Nanobody design against a bacterial nucleotidyltransferase domain-containing protein

The binder covers a helix near the target's N-terminus and a neighbouring strand near its C-terminus, a surface of isoleucines bordered by polar residues. The target is a bacterial nucleotidyltransferase domain-containing protein, and the binder is a 126-residue nanobody that reaches it through the loops CDR1, CDR2 and CDR3.

Target sequence: MAHGIQPGDIRYIINTLAKFPEVEKASIFGSRALGNFKKGSDIDLALHGDKVNFTTIAHVKDLLQEDSPMPYLFDVVDYTHCQSEELKNHIDQFGQTIYTK

Starting nanobody: EVQLQASGGGLVQAGGSLRLSCAASGRTEDLLPMAWFRQAPGKEREFVTAISLIVGTTSYTDSVKGRFTISRDNAKNTVYLEMNSLKPEDTAVYYCATTEGFDWDRLGDPNFYEYWGQGTQVTVSS

Predicted structure:
Amino acid sequence: MAHGIQPGDIRYIINTLAKFPEVEKASIFGSRALGNFKKGSDIDLALHGDKVNFTTIAHVKDLLQEDSPMPYLFDVVDYTHCQSEELKNHIDQFGQTIYTK
Amino acid sequence: EVQLQASGGGLVQAGGSLRLSCAASGRTEDLLPMAWFRQAPGKEREFVTAISLIVGTTSYTDSVKGRFTISRDNAKNTVYLEMNSLKPEDTAVYYCATTEGFDWDRLGDPNFYEYWGQGTQVTVSS
Repeated sequence: MAHGIQPGDIRYIINTLAKFPEVEKASIFGSRALGNFKKGSDIDLALHGDKVNFTTIAHVKDLLQEDSPMPYLFDVVDYTHCQSEELKNHIDQFGQTIYTK
Repeated sequence: EVQLQASGGGLVQAGGSLRLSCAASGRTEDLLPMAWFRQAPGKEREFVTAISLIVGTTSYTDSVKGRFTISRDNAKNTVYLEMNSLKPEDTAVYYCATTEGFDWDRLGDPNFYEYWGQGTQVTVSS
């Protein structure tokens, strides 16, 4: 597996995202998308959607990290409202789309 | 290892219907998309449709929208393709394909898929 995430954990992430109608698309980016991760690396998750907001981001992170059996730390970002062109370009170029509504 | 068995092909007159099945066996719990491709004689394999095995989201190539429906039965590890209003240009060998990868932007790329069925022939006569 290129990203090192267990198969059942991928399913859990996707099922969690499906609970948020404002989330139109989600991508894994960062070291796990590039294949140079370490076992303990965060999962970097970009959420896309015009109605994604701070509450969406906080709730998704809480469900995936605090309220789940998964062992990962998650870094969840709002792609649509992100001010960093560098981060957006990285996600556009190297992100792997794991979910679309 | 994953094995895919495509079945349900046959000879049908234009306007007719067929139902294809793709049964997956082996280590199937890691699989995320299931796709159908088709290949007519002398042509390259082309994307027809795909479904997420997790959330059921579907994607279709334009030429089959409204005529073809992909569905899944996760209890049987099987994906179906209902083909209605068939045309002679739908004549092809139909292949199912899957992978552990999850990149919805690459659904139409045959190189994205790790596992392929042997195919089932669909022939639509005028």

All structures and outcomes here are computed, with no experimental check. Numbering is sequential along each chain and follows no antibody scheme. Mutations are always in the binder, and each design is made from and compared with the working design, the best so far.

Design 1. In CDR2, I54 rests on target R11 and I14, while T57 touches target T100 and K101 and hydrogen-bonds to the T100 backbone. What verdict would you give I54W/T57N?

Prediction: Very unfavourable; binding drops sharply. No reliable pose emerges. Tryptophan may crowd the helix, or asparagine may miss the hydrogen bond.

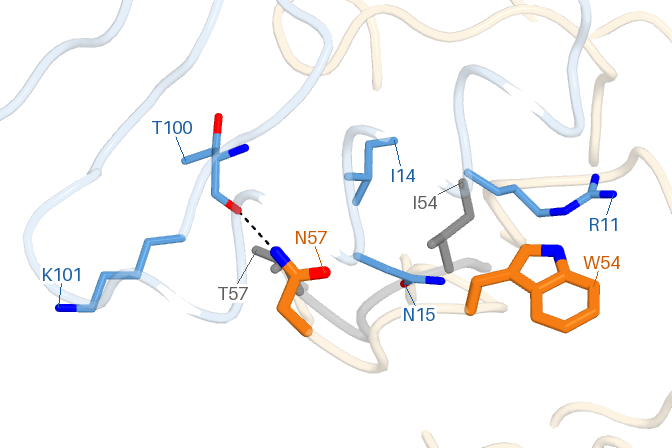
I54W/T57N near target R11, I14, T100 and K101, with old side chains gray, new ones orange and target residues blue. Throughout, dashed lines are the polar contacts of just the one model drawn; the text counts only contacts that most of the models share.

Design 2. L53 in CDR2 has no steady contact; in CDR3, D103 grazes target T97 and D105 hydrogen-bonds to it. Would L53N/D103H/D105W strengthen the grip?

Prediction: No, it weakens the grip greatly. The binder's placement becomes uncertain. Replacing a small hydrogen-bond acceptor with tryptophan could contribute, though no mutation is isolated.

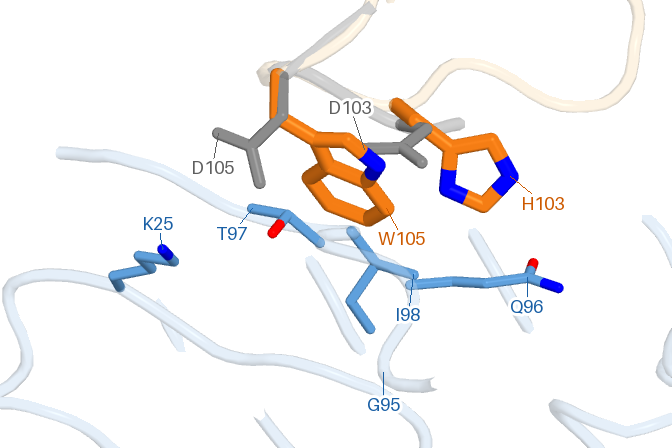
D105W and D103H near target Q96, T97 and I98, overlaid on the earlier design's pose.

Design 3. L32 in CDR1 lies against target I10. Does L32F reduce binding?

Prediction: No, it increases it. F32 now meets target I14, and its larger ring probably covers the helix's hydrophobic face better. L32F is carried forward.

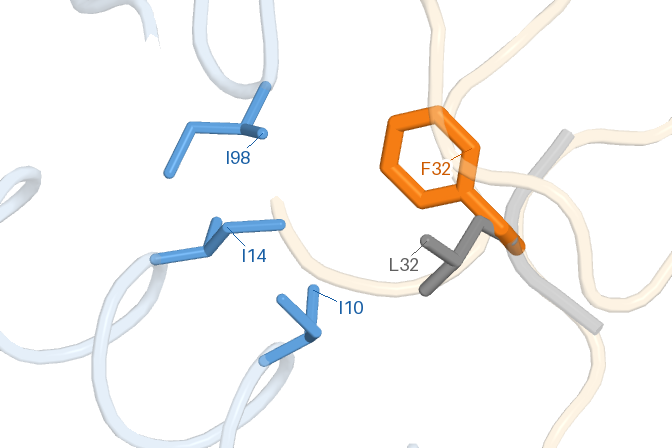
L32F beside target I10, I14 and I98.

Design 4. In CDR3, T99 makes no lasting contact and D103 brushes target Q96 and T97. What is the expected outcome of T99N/D103A?

Prediction: Binding is likely much impaired. There is no dependable pose, and such faint original contacts do not explain the loss. Either residue might support the loop's shape.

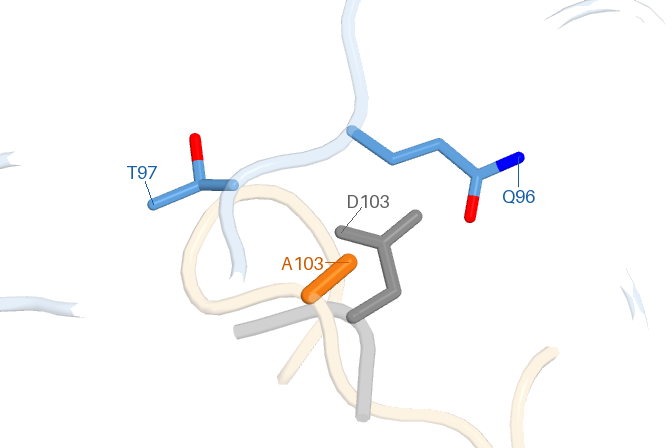
D103A beside target Q96 and T97.

Design 5. Binder I54 touches target R11 and I14, and binder D103 skims target Q96 and T97. F102 in CDR3 nestles among target M1, H3, I10, I28 and I98. Which binds more strongly, I54K/F102L/D103Y or the working design?

Prediction: The working design, by far. The variant cannot be placed with confidence. Lysine near target R11 may bring charge repulsion, and leucine may fill the hydrophobic patch poorly.

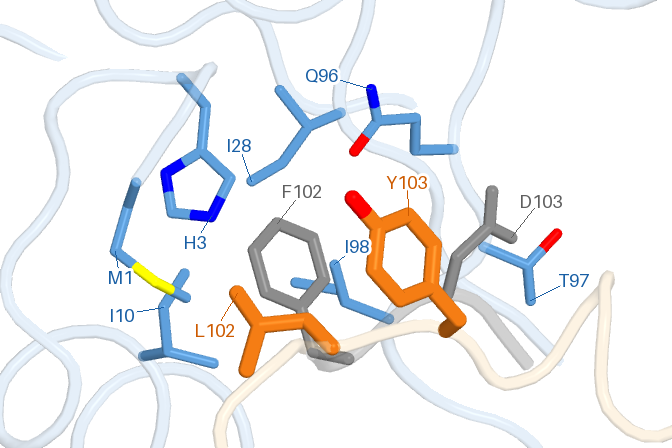
F102L and D103Y near target H3, I10, T97 and I98, overlaid on the earlier design's pose.

Design 6. D30 in CDR1 sits against target P7. Is D30G predicted to strengthen or weaken binding?

Prediction: It weakens it greatly. No clear pose remains. Glycine removes the side chain and adds backbone freedom, so it may both cost the contact and loosen CDR1.

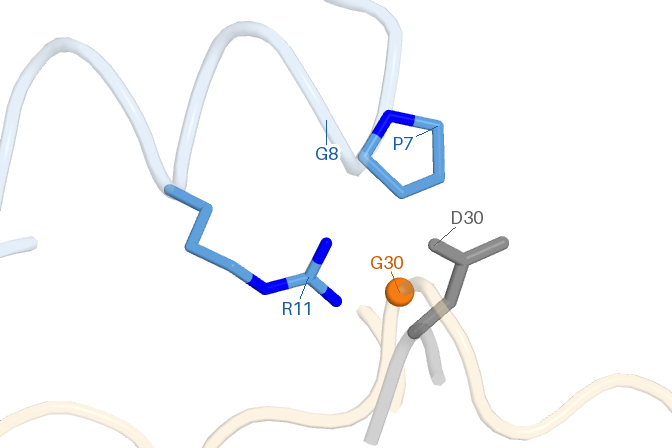
D30G near target P7, G8 and R11.

Design 7. Binder F32 touches target I14, binder T57 holds target T100 and K101, and G101 in CDR3 has no regular partner. What is your verdict on F32L/T57A/G101S?

Prediction: Unfavourable; binding goes down. The pose is uncertain. Undoing the helpful L32F and removing the hydroxyl of T57 are both plausible costs.

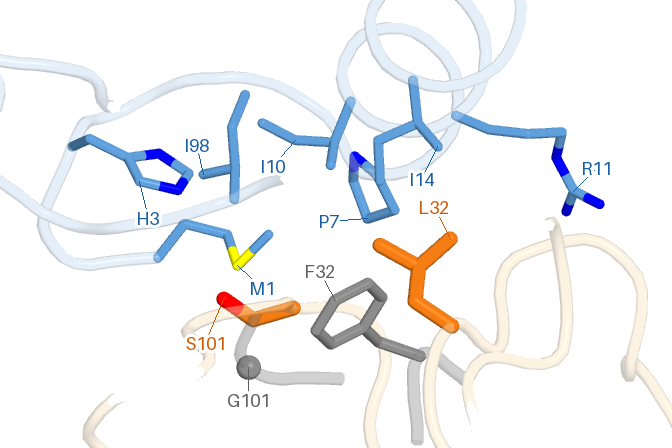
F32L and G101S near target H3, I10, I14 and I98.

Design 8. S52 in CDR2 lacks a steady contact, while binder F102 meets target M1, H3, I10, I28 and I98. Would S52Q/F102I strengthen the grip?

Prediction: Yes, it strengthens binding. Q52 grazes target I14 and I98, I102 keeps target H3, I10 and I98, and binder D103 gains a hydrogen bond to the target T97 backbone. The smaller isoleucine may let CDR3 settle against the strand, but the credit cannot be divided. Both mutations are kept.

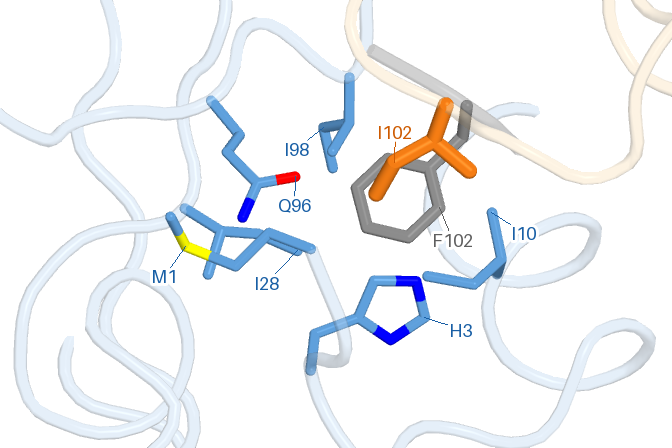
F102I among target M1, H3, I10, I28 and I98.

Design 9. In CDR1, the E29 backbone hydrogen-bonds to target R11, and F32 now covers target I10 and I14. Does E29D/F32Y reduce binding?

Prediction: Yes, it reduces it. D29 forms a salt bridge with target R11, but Y32 loses steady contact and, among other shifts, binder D103 loses its hydrogen bond. Tyrosine's hydroxyl may suit the nonpolar patch poorly.

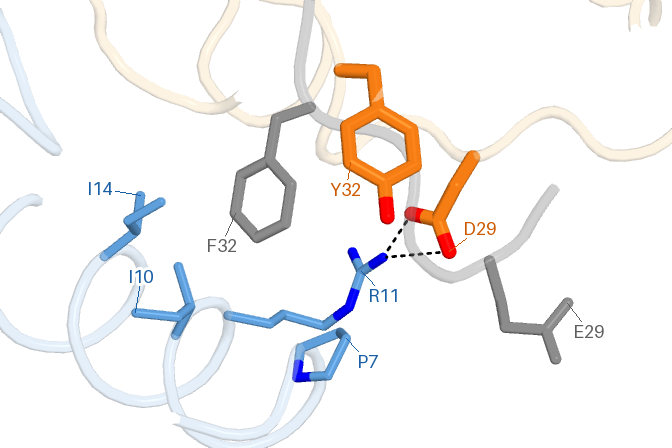
F32Y and E29D near target P7, I10, R11 and I14.

Design 10. Binder I54 leans on R11 and I14 of the target helix. What outcome would you expect from I54L?

Prediction: Binding is likely far poorer. L54 keeps both partners and adds target N15, while binder D103 loses its bond to target T97. Leucine matches isoleucine in size but branches farther from the backbone, which suggests that shape matters here.

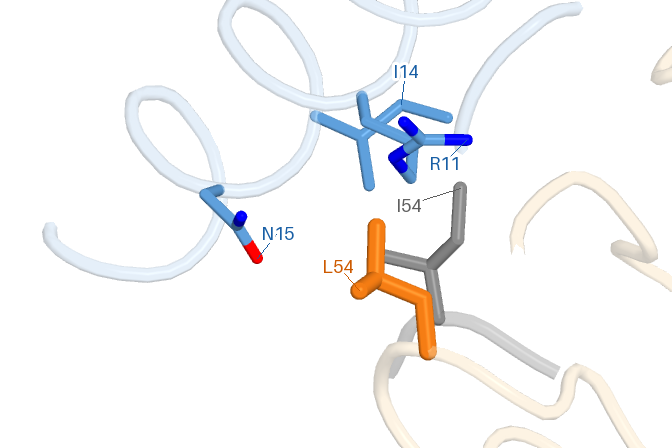
I54L beside target R11, I14 and N15.

Design 11. With binder I54 resting on target R11 and I14, how does I54W rank against the working design?

Prediction: The working design binds much more strongly. W54 also reaches target I10, but CDR3 loses contacts with target H3 and Q96, along with the D103 hydrogen bond. The bulky ring may push the binder out of alignment.

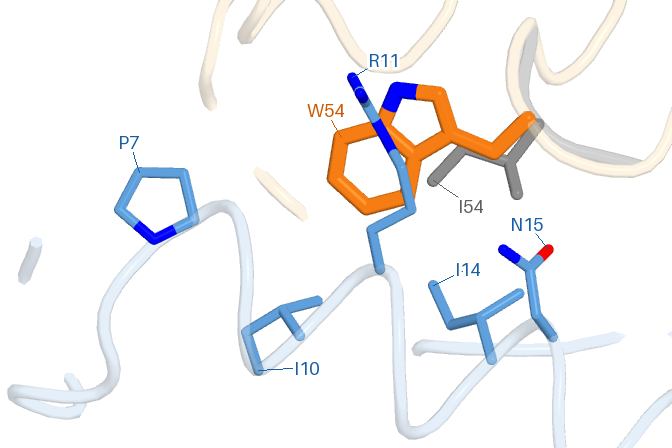
I54W near target I10, R11, I14 and N15.

Design 12. Is I54M, which replaces the same partner of target R11 and I14, predicted to strengthen or weaken binding?

Prediction: It weakens it severely. M54 retains only target R11, and binder V55 also lets go of target I14. Flexible, unbranched methionine probably lacks the compact shape that seats this loop.

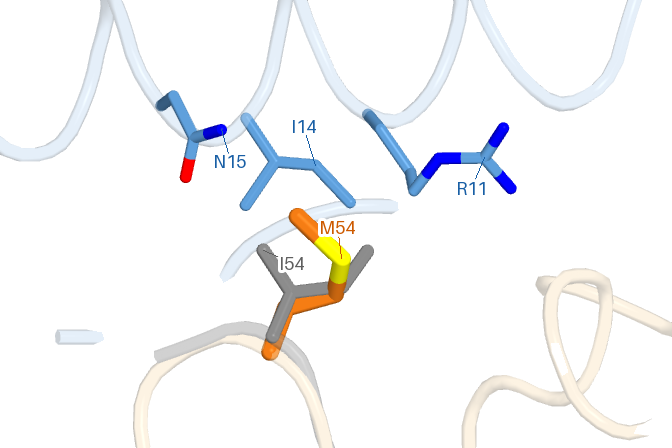
I54M beside target R11, I14 and N15.

Design 13. Binder E29 bonds to target R11, binder I54 touches target R11 and I14, and binder D103 meets target Q96 and bonds to the T97 backbone. What verdict would you give E29G/I54L/D103N?

Prediction: Very unfavourable; binding falls steeply. L54 keeps its partners, but G29 disengages, N103 only skims the strand, and binder D30, F32 and V55 lose helix contacts. I54L, already costly alone, could account for much of this.

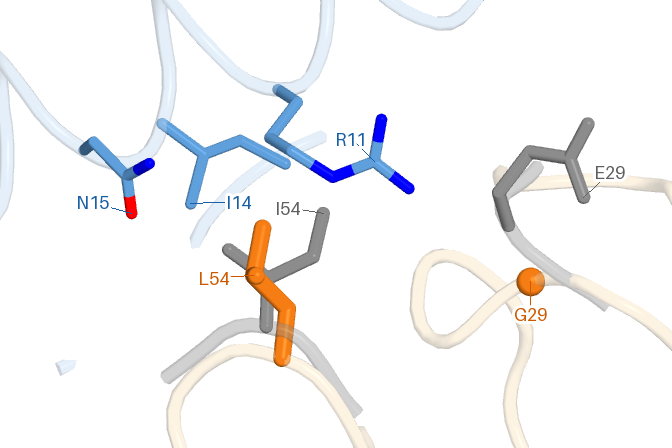
I54L and E29G near target R11, I14 and N15.

Design 14. Binder I54 and D103 have those same contacts, and binder I102 sits against target H3, I10 and I98. Would I54L/I102L/D103L tighten the grip?

Prediction: No, it loosens it greatly. No convincing pose appears. Beyond the likely cost of I54L, a leucine side chain at 103 cannot form hydrogen bonds.

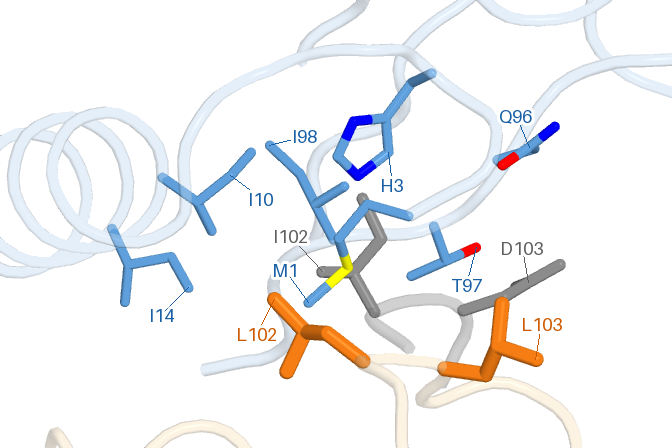
I102L and D103L near target H3, I10, Q96, T97 and I98.

Design 15. Binder F32 covers target I10 and I14; W104 in CDR3 touches target T97 and T100 and pairs backbone to backbone with T97. Does F32Y/W104Y reduce binding?

Prediction: Yes, it reduces it. Y104 keeps the backbone bond and trades target T100 for I98 and Y99. Y32 holds only target I10, and binder V55 and I102 lose helix contacts. A hydroxyl at 32 is again a suspect, though never tested alone.

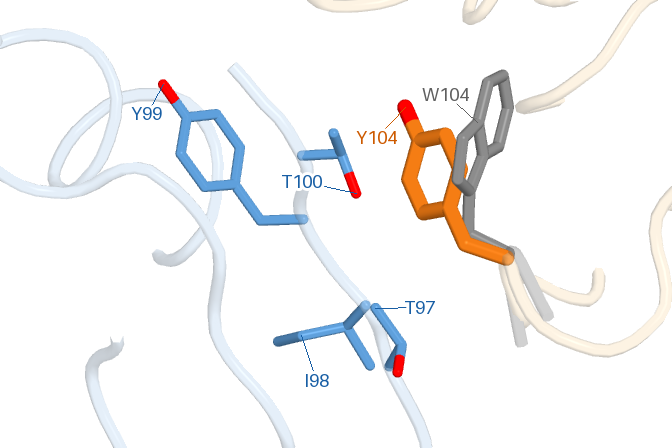
W104Y along target T97, I98, Y99 and T100.

Design 16. P33 in CDR1 has no persistent target contact. What is the expected outcome of P33F?

Prediction: Binding is likely much improved. F33 has no steady contact either, but binder W104 gains target I98 and Y99 as binder V55 leaves Y99. W104 made the same gains in design 9, so contacts alone do not explain this; phenylalanine may brace the loops from within. P33F joins the working design.

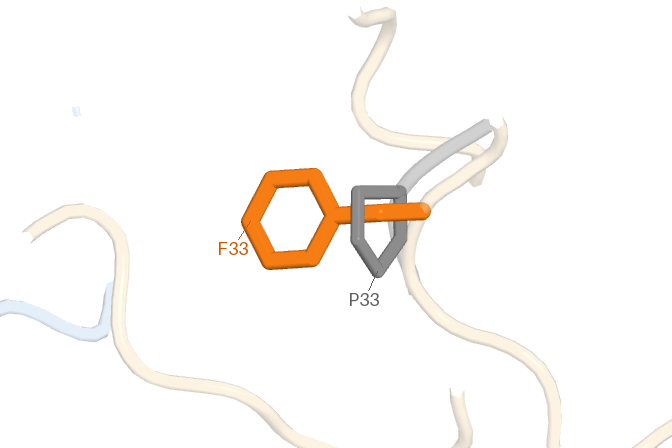
P33F, with no target residue close enough to draw.

Design 17. V55 in CDR2 touches target I14, and binder D103 engages target Q96 and T97. Which binds more strongly, V55F/D103N or the working design?

Prediction: The working design, by a wide margin. The variant finds no reliable pose. The ring may crowd the helix, or neutral asparagine may hold the strand less well than aspartate.

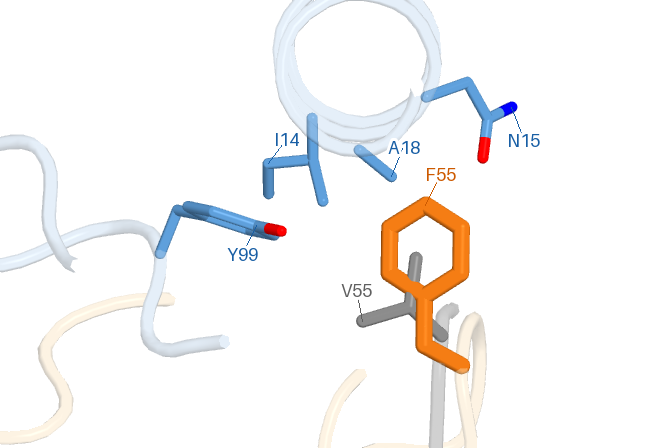
V55F near target I14, N15, A18 and Y99.

Design 18. G108 in CDR3 makes no steady target contact. Is G108A predicted to strengthen or weaken binding?

Prediction: Neither; binding stays about the same. A108 also stays off the target, where a methyl group seems tolerated. The working design keeps glycine.

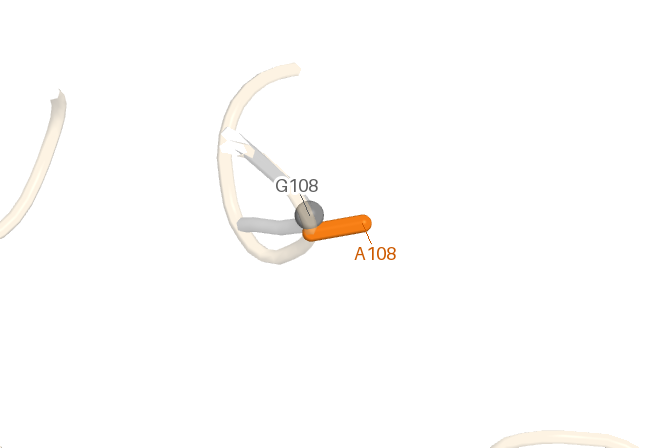
G108A, with no target residue close enough to draw.

Design 19. Binder I54 rests on target R11 and I14, while R106 and L107 in CDR3 have no lasting contacts. What verdict would you give I54V/R106L/L107I?

Prediction: Favourable; binding goes up. V54 keeps both partners, and L106 and I107 remain off the target. Valine branches at the beta carbon like isoleucine, which may preserve a fit that leucine, methionine and tryptophan disturb. The gain cannot be assigned to one mutation, and all three are kept.

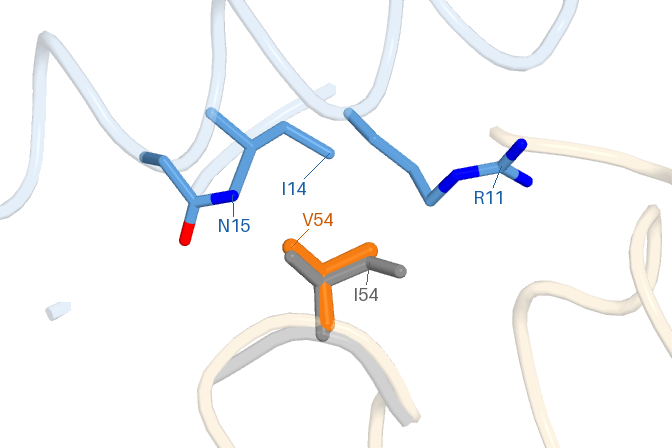
I54V beside target R11, I14 and N15.

Design 19 is the best overall. It carries L32F/P33F/S52Q/I54V/F102I/R106L/L107I, has a confidently modelled interface, and is predicted to bind far better than the start.

Final sequence: EVQLQASGGGLVQAGGSLRLSCAASGRTEDLFFMAWFRQAPGKEREFVTAIQLVVGTTSYTDSVKGRFTISRDNAKNTVYLEMNSLKPEDTAVYYCATTEGIDWDLIGDPNFYEYWGQGTQVTVSS

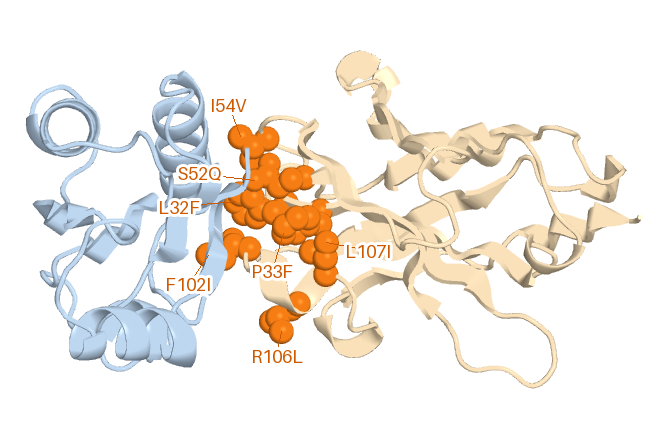
The final complex, with the target pale blue, the binder pale orange and side chains that differ from the start as orange spheres.

What does this target want from a binder? On the helix, the predictions favour closely fitted hydrophobic side chains: binder F32 across target P7, I10, R11 and I14, a compact, beta-branched valine or isoleucine at 54, and V55 against target I14. Binder D30 meets target P7, and the E29 backbone bonds to target R11. Binder I102 spans target I10 and I98, linking helix and strand, while F33 appears to help indirectly.

Along the strand, they favour hydrogen bonds, from binder D103, D105 and the W104 backbone to target T97, and from binder T57 to target T100, with the W104 ring lying alongside.

The clearest things to avoid are glycine at binder position 30 and leucine, methionine or tryptophan at 54. Tyrosine at 32 and replacements of D103 also look unfavourable, though they appear only alongside other mutations.